Student: The starting design is an 88-residue minibinder against the damage-inducible protein DinB from a Gammaproteobacteria bacterium.

Target: MTKQFEMLAQYNSWMNERLFNICDSLGDDVRNKDMGAFFGSIHRTLDHILYGDKAWLERLKDQAYTPRNINTVLFENWDDLKKERFIVDNEIDVWVKSLDENTLNQIHTYTSNVDGQQRSVPYWSLVHHLFHHQTHHRGQLTTLLSQLGIDFGTTDIPFMPWLSEYKT

Starting design: SPLSKLELISLIQDLMAKLRQAKTPEERIKLMNQIAALLGELGGKESRERLEKVIEKYKKSGSDESLNEVASNVAEQLAKYPEYWPFI

Here is the predicted structure of the unmutated complex.
């Protein structure tokens, strides 16, 4: 079970490195343009993905989770957002490597910030959900890049360099 | 109101925080009605009416159970938006 999550953490880092390099080259005016997405812009979409990762990591690590308003931007400055994205990518990689089958099969309980109700689910389902949330919003991001005519390369998991190294 | 889905959800989130801190039934009902109106703008008349039915239960009982039922109704309606998932 742990090998699947290691792959998803590697995919996260692979995609973020490539997509942030592309977005870095766009400049603030293009990144902050309201393109009609749910969060408006590329910058705010990337900021939200980072927020989601930090929020779920805090829950999954039993750290203090401080809910913010959905309209709050975590990082207004692009270089700060970029720096924190790569710090969190390393945090995700280290955390996933620390997981074992016993931890993954435990029931994890957290409190909903909306209604104060406790939710109890298998730990592995929330680990999946962290990556599921990323994938959903990464789809929104790549749609915005496509509308700008930008070639962002493949997002296909089998094209990950690390997977080609697992040949028998 | 020409508010975006993001702005509507942001306002509902702030009102829910105020609802959790409210100490009187009168204040709670006022906040609940504001949330119901915003749900109507977000998800249409049916969304507003779903919460209003639960608000009427709270008006009759004033119980913690019915207050929690109002909050759970709002959470269920907002969960259809993946952008809100990290905040649940």

How does it sit?

Tutor: All structures and outcomes here are a model's predictions, unverified by measurement. In binder helix 1, L6 and I9 rest against target F38 and I70, while S10, Q13 and D14 hydrogen-bond to the target's R68–I70 loop. Helix 4 lies beside target D115. Helix 5 sets P82 through F87 against the target's histidine-rich helices and nearby loops. This is our first parent, the best design so far, to which edits are made.

Student: What happens with S10T, E83H, P86V and F87E?

Tutor: Predicted affinity falls sharply, and no reliable pose emerges. In the parent, P86 nestles against target H48, Y51, G52 and H133, and F87 against target Y51, R68 and I70. Losing the proline ring and putting charge in an aromatic site could both hurt, but the edits cannot be separated.

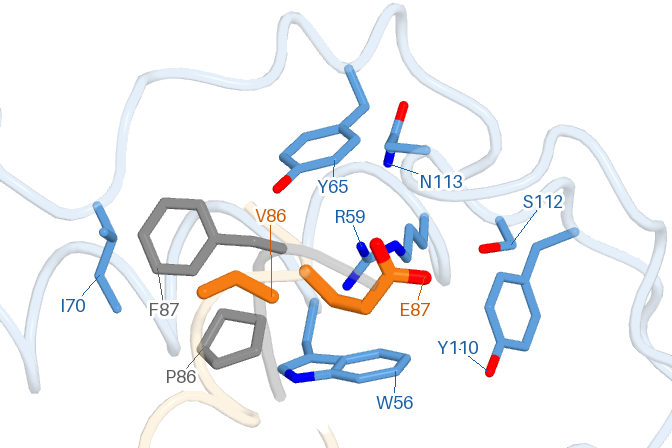
F87E and P86V laid onto the parent's pose near target W56, R59 and I70, with old side chains gray, new ones orange and target residues blue. Each close-up shows one of several predicted models, with close polar atoms joined by dashes; the text follows the consensus of the predictions, so the two can differ.

Student: And S10N, Q13L, A71E and Y84V?

Tutor: Predicted binding is reduced. Binder N10 and L13 touch target I70 but lack their predecessors' hydrogen bonds to that loop. The smaller V84 only grazes target I70, and E71 puts an acid beside target D115. Any of these may contribute.

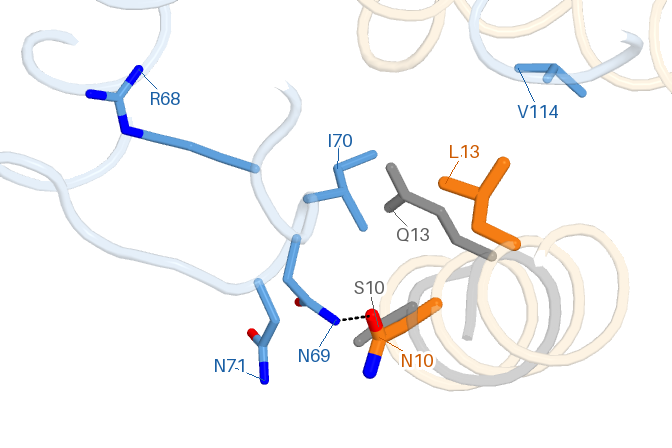
Q13L and S10N beside target R68, N69 and I70.

Student: What about L6M, S10Q, Q13L and E83I?

Tutor: These are expected to reduce affinity greatly, and the binder's placement becomes uncertain. Leucine cannot reproduce Q13's hydrogen bonds to the target backbone, nor isoleucine E83's bond to target Q140, so lost polar pairing is a plausible cause.

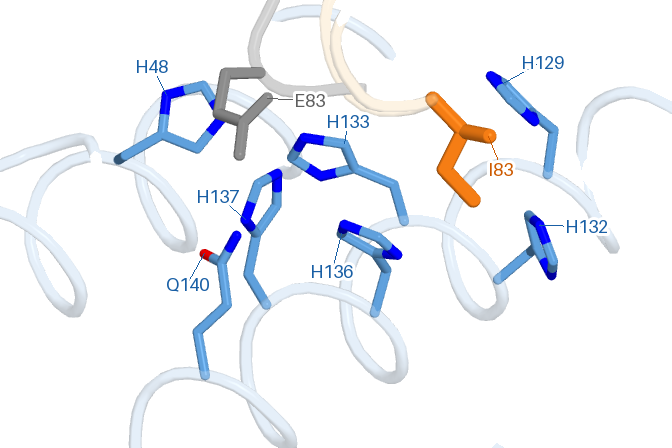
E83I laid onto the parent's pose near target H136, H137 and Q140.

Student: How do I9Y, S10Y, R20V and P82H fare?

Tutor: Predicted affinity falls steeply, with no dependable pose to inspect. The tyrosines may crowd helix 1 against target F38, N69 and I70, while valine cannot make R20's hydrogen bonds to the backbone of target N113 and V114.

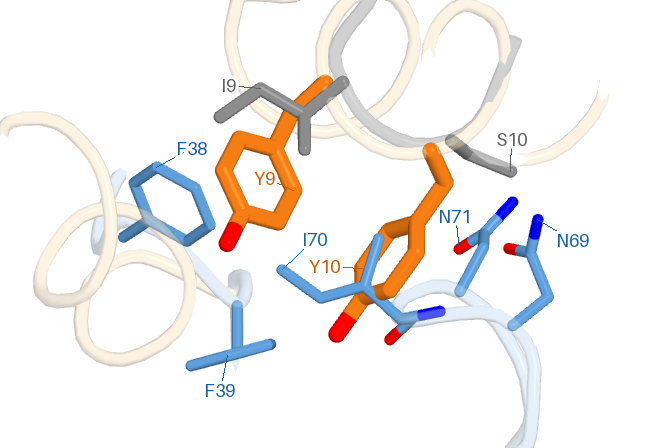
S10Y and I9Y laid onto the parent's pose near target F38, N69 and I70.

Student: What do I9V, S10T, E83D and Y84F do?

Tutor: Predicted binding is greatly reduced, and the model cannot place the binder convincingly. Each edit is chemically mild, but valine has less reach toward target F38 and I70, and aspartate less toward target Q140. Small mismatches may add up.

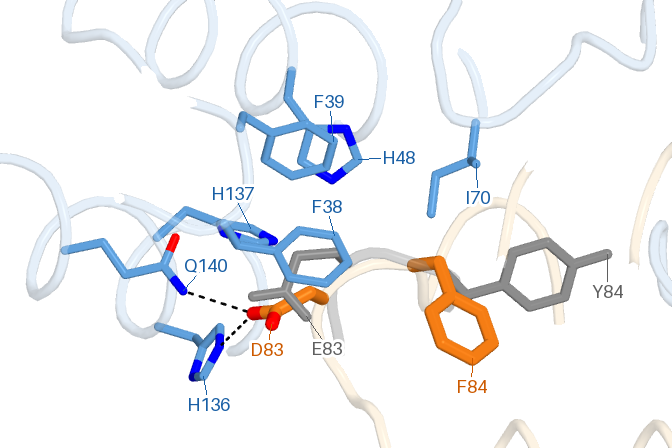
E83D and Y84F near target F38, I70 and Q140.

Student: And L6V with P82L?

Tutor: Predicted affinity falls a long way, again without a trustworthy pose. The parent's L6 lies against target F38, F39, I70 and N71, and its P82 against target H136. Valine may underfill that largely hydrophobic patch, or helix 5 may need proline's rigidity.

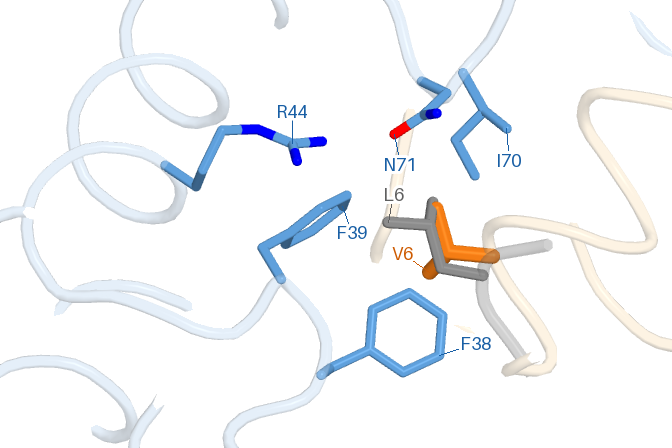
L6V beside target F38, F39 and I70.

Student: What comes of R20M, P82D, P86W and F87Y?

Tutor: Predicted binding is much reduced. The binder shifts, leaving M20 and D82 without lasting contacts and helix 1 with less hold on target F38. W86 now meets target H129, and Y87 target H136. Tryptophan may be too large for the proline's niche.

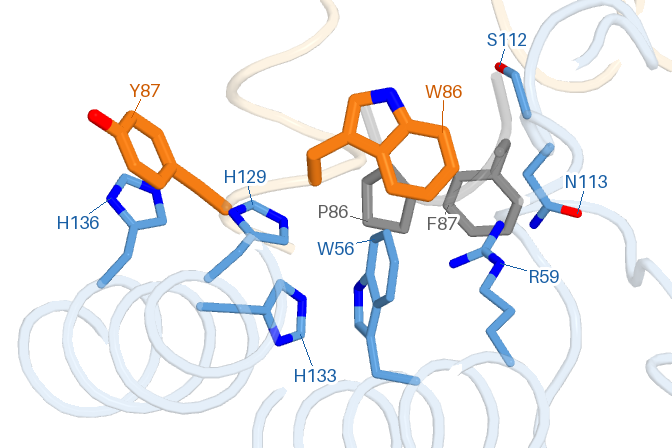
P86W and F87Y near target H129, H133 and H136, with the parent laid onto the new pose.

Student: What about G43M and Y84M?

Tutor: Predicted binding is improved, making this the new parent. Y84 touched target I70 and V114, whereas M84 touches only I70. Nearby, binder F87 gains backbone hydrogen bonds to target R59 and N113, as I88 loses its bond to N113. Binder N68 also bonds to target Q117. Flexible methionine may let the binder's tail settle differently. M43, in helix 2, makes no lasting target contact but could stabilize that helix better than glycine, so neither edit gets sole credit.

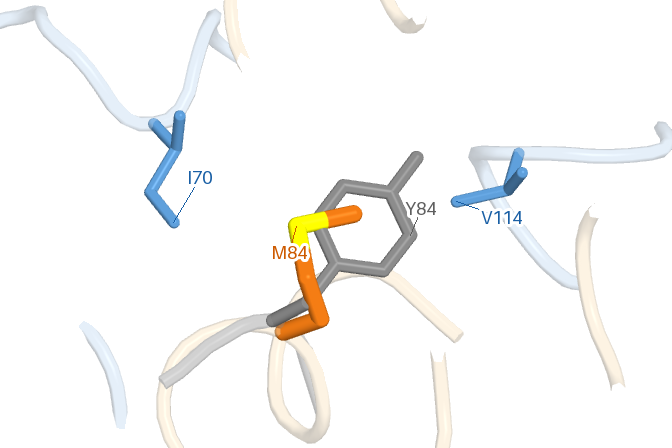
Y84M beside target I70 and V114.

Student: How about I9M and N33E?

Tutor: Predicted binding is essentially unchanged, so the parent stays. M9 covers target F38 and I70 as isoleucine did, suggesting that either hydrophobic chain fits. E33, in helix 2, does not engage the target.

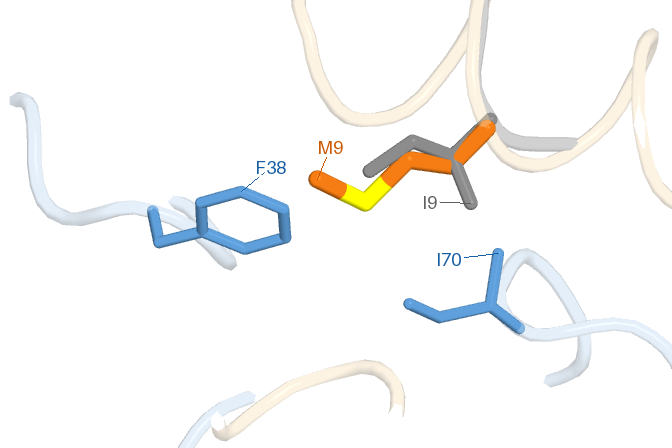
I9M beside target F38 and I70.

Student: And S10T with P86H?

Tutor: Predicted affinity falls heavily. T10 touches target N71 but loses serine's hydrogen bonds to target N69. H86 stays by target G52 and reaches A55 and W56, giving up target H48, Y51, Y65 and H133. Both sites seem to suit compact residues, though either edit could dominate.

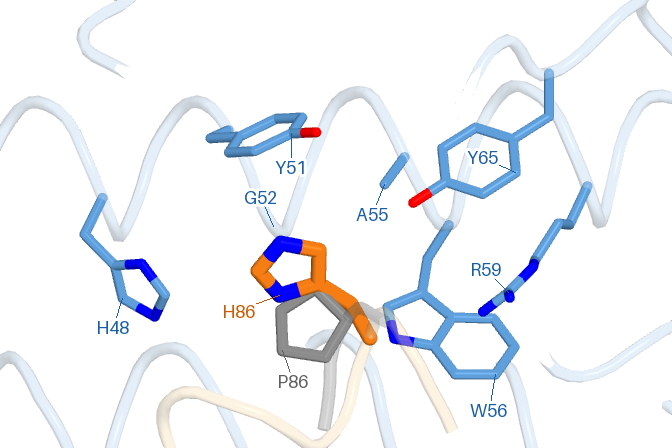
P86H among target H48, Y51, G52, A55 and W56.

Student: What follows from L6V, S72A, E83D and F87N?

Tutor: This design is expected to reduce affinity substantially. V6 no longer reaches target I70, A72 cannot hydrogen-bond to target D115, and D83 bonds to target H137 and H48 instead of Q140. N87 hydrogen-bonds to target Y51 and N113 but loses phenylalanine's broad packing. The new polar contacts apparently do not repay the losses.

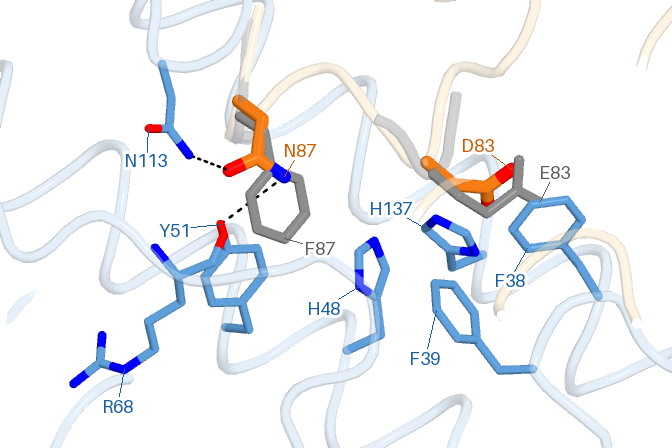
F87N and E83D near target H48, Y51, N113 and H137.

Student: What about L6H and F87K?

Tutor: Predicted binding is severely reduced, with no clear docking arrangement. Both edits replace hydrophobic residues that flank target I70 with polar or charged ones, which are probably costly to bury there.

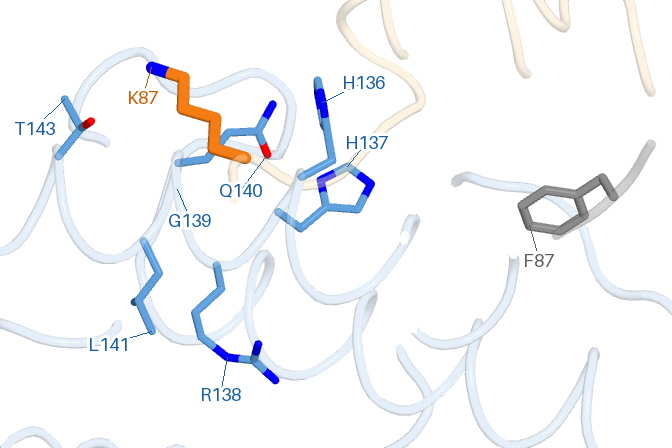
F87K laid onto the parent's pose, with target H136, H137 and Q140.

Student: How do M32Q, A71L, S72R and E76D fare?

Tutor: Predicted affinity rises, and this design becomes the parent. In helix 4, S72's hydrogen bond to target D115 gives way to a salt bridge from R72, while L71 offers D115 a larger side chain. R72 also lies against target R119, a like charge that the neighbouring binder D76 might soften. Q32, in helix 2, has no stable target contact. The salt bridge is an appealing explanation, but no design isolates it.

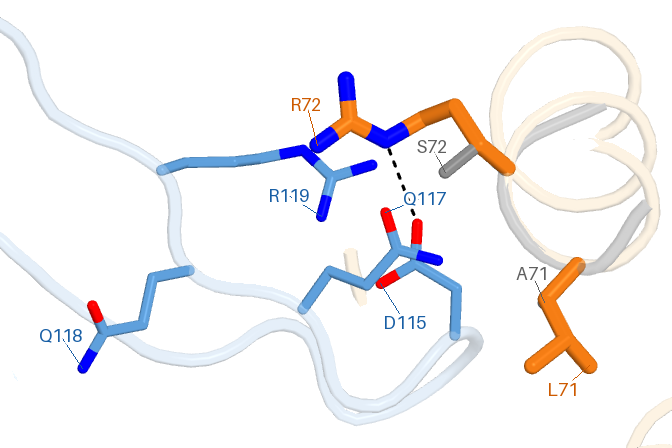
S72R and A71L beside target D115, Q117 and R119.

Student: And I9M with A37G?

Tutor: Predicted affinity holds about level, and neither edit is kept. M9 again meets target F38 and I70, and G37 sits off the interface in helix 2. Both I9M designs lose binder F87's backbone bond to target R59, suggesting that bond is dispensable.

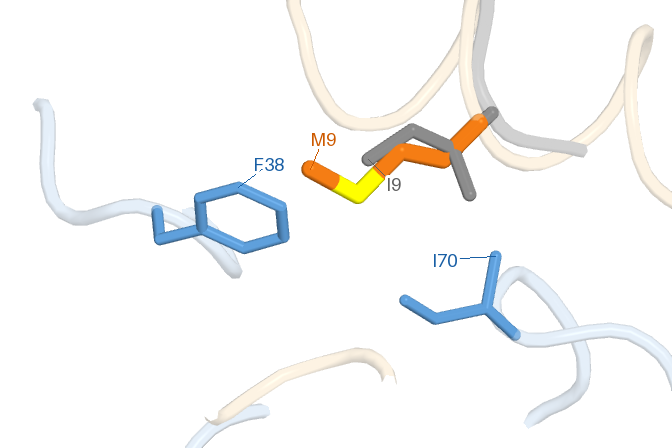
I9M with target F38 and I70.

Student: What do Q13W, N68S, A75K and F87Y give?

Tutor: Predicted binding is strongly reduced. W13 touches target V114 but forfeits glutamine's bonds to the backbone of target R68 and I70. Binder S68 loses target Q117. Y87 keeps the ring's packing partners but loses its backbone hydrogen bonds. K75 does form a salt bridge with target D115, so charge pairing there is no guarantee.

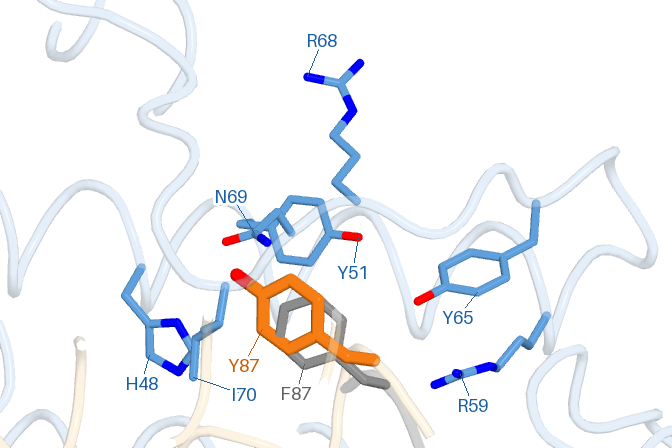
F87Y near target Y51, R59, R68 and I70.

Student: Which design is best overall?

Tutor: The one carrying M32Q, G43M, A71L, S72R, E76D and Y84M. Its predicted binding is greatly improved over the start, and its interface is modelled with confidence.

Final design: SPLSKLELISLIQDLMAKLRQAKTPEERIKLQNQIAALLGELMGKESRERLEKVIEKYKKSGSDESLNEVLRNVADQLAKYPEMWPFI

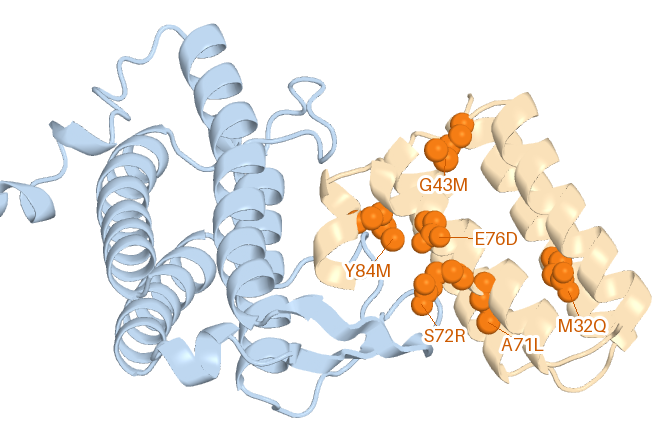
The whole final complex, with the target pale blue, the binder pale orange and side chains that differ from the start as orange spheres.

Student: So what does this target want from a binder?

Tutor: In helix 1, the predictions favor leucine at 6 and isoleucine or methionine at 9 against target F38 and I70, with S10 and Q13 hydrogen-bonding to the target's R68–I70 loop. In helix 4, they favor L71 and a positive R72 beside target D115. In helix 5, they favor prolines at 82 and 86, a glutamate at 83 long enough to reach target Q140, methionine at 84 and phenylalanine at 87.

They argue against bulk at 10 or 86, shorter chains at 6 or 83, hydrophobic replacements for Q13, and polar or charged residues at 6 or 87. Because the edits came in groups, each preference remains an inference.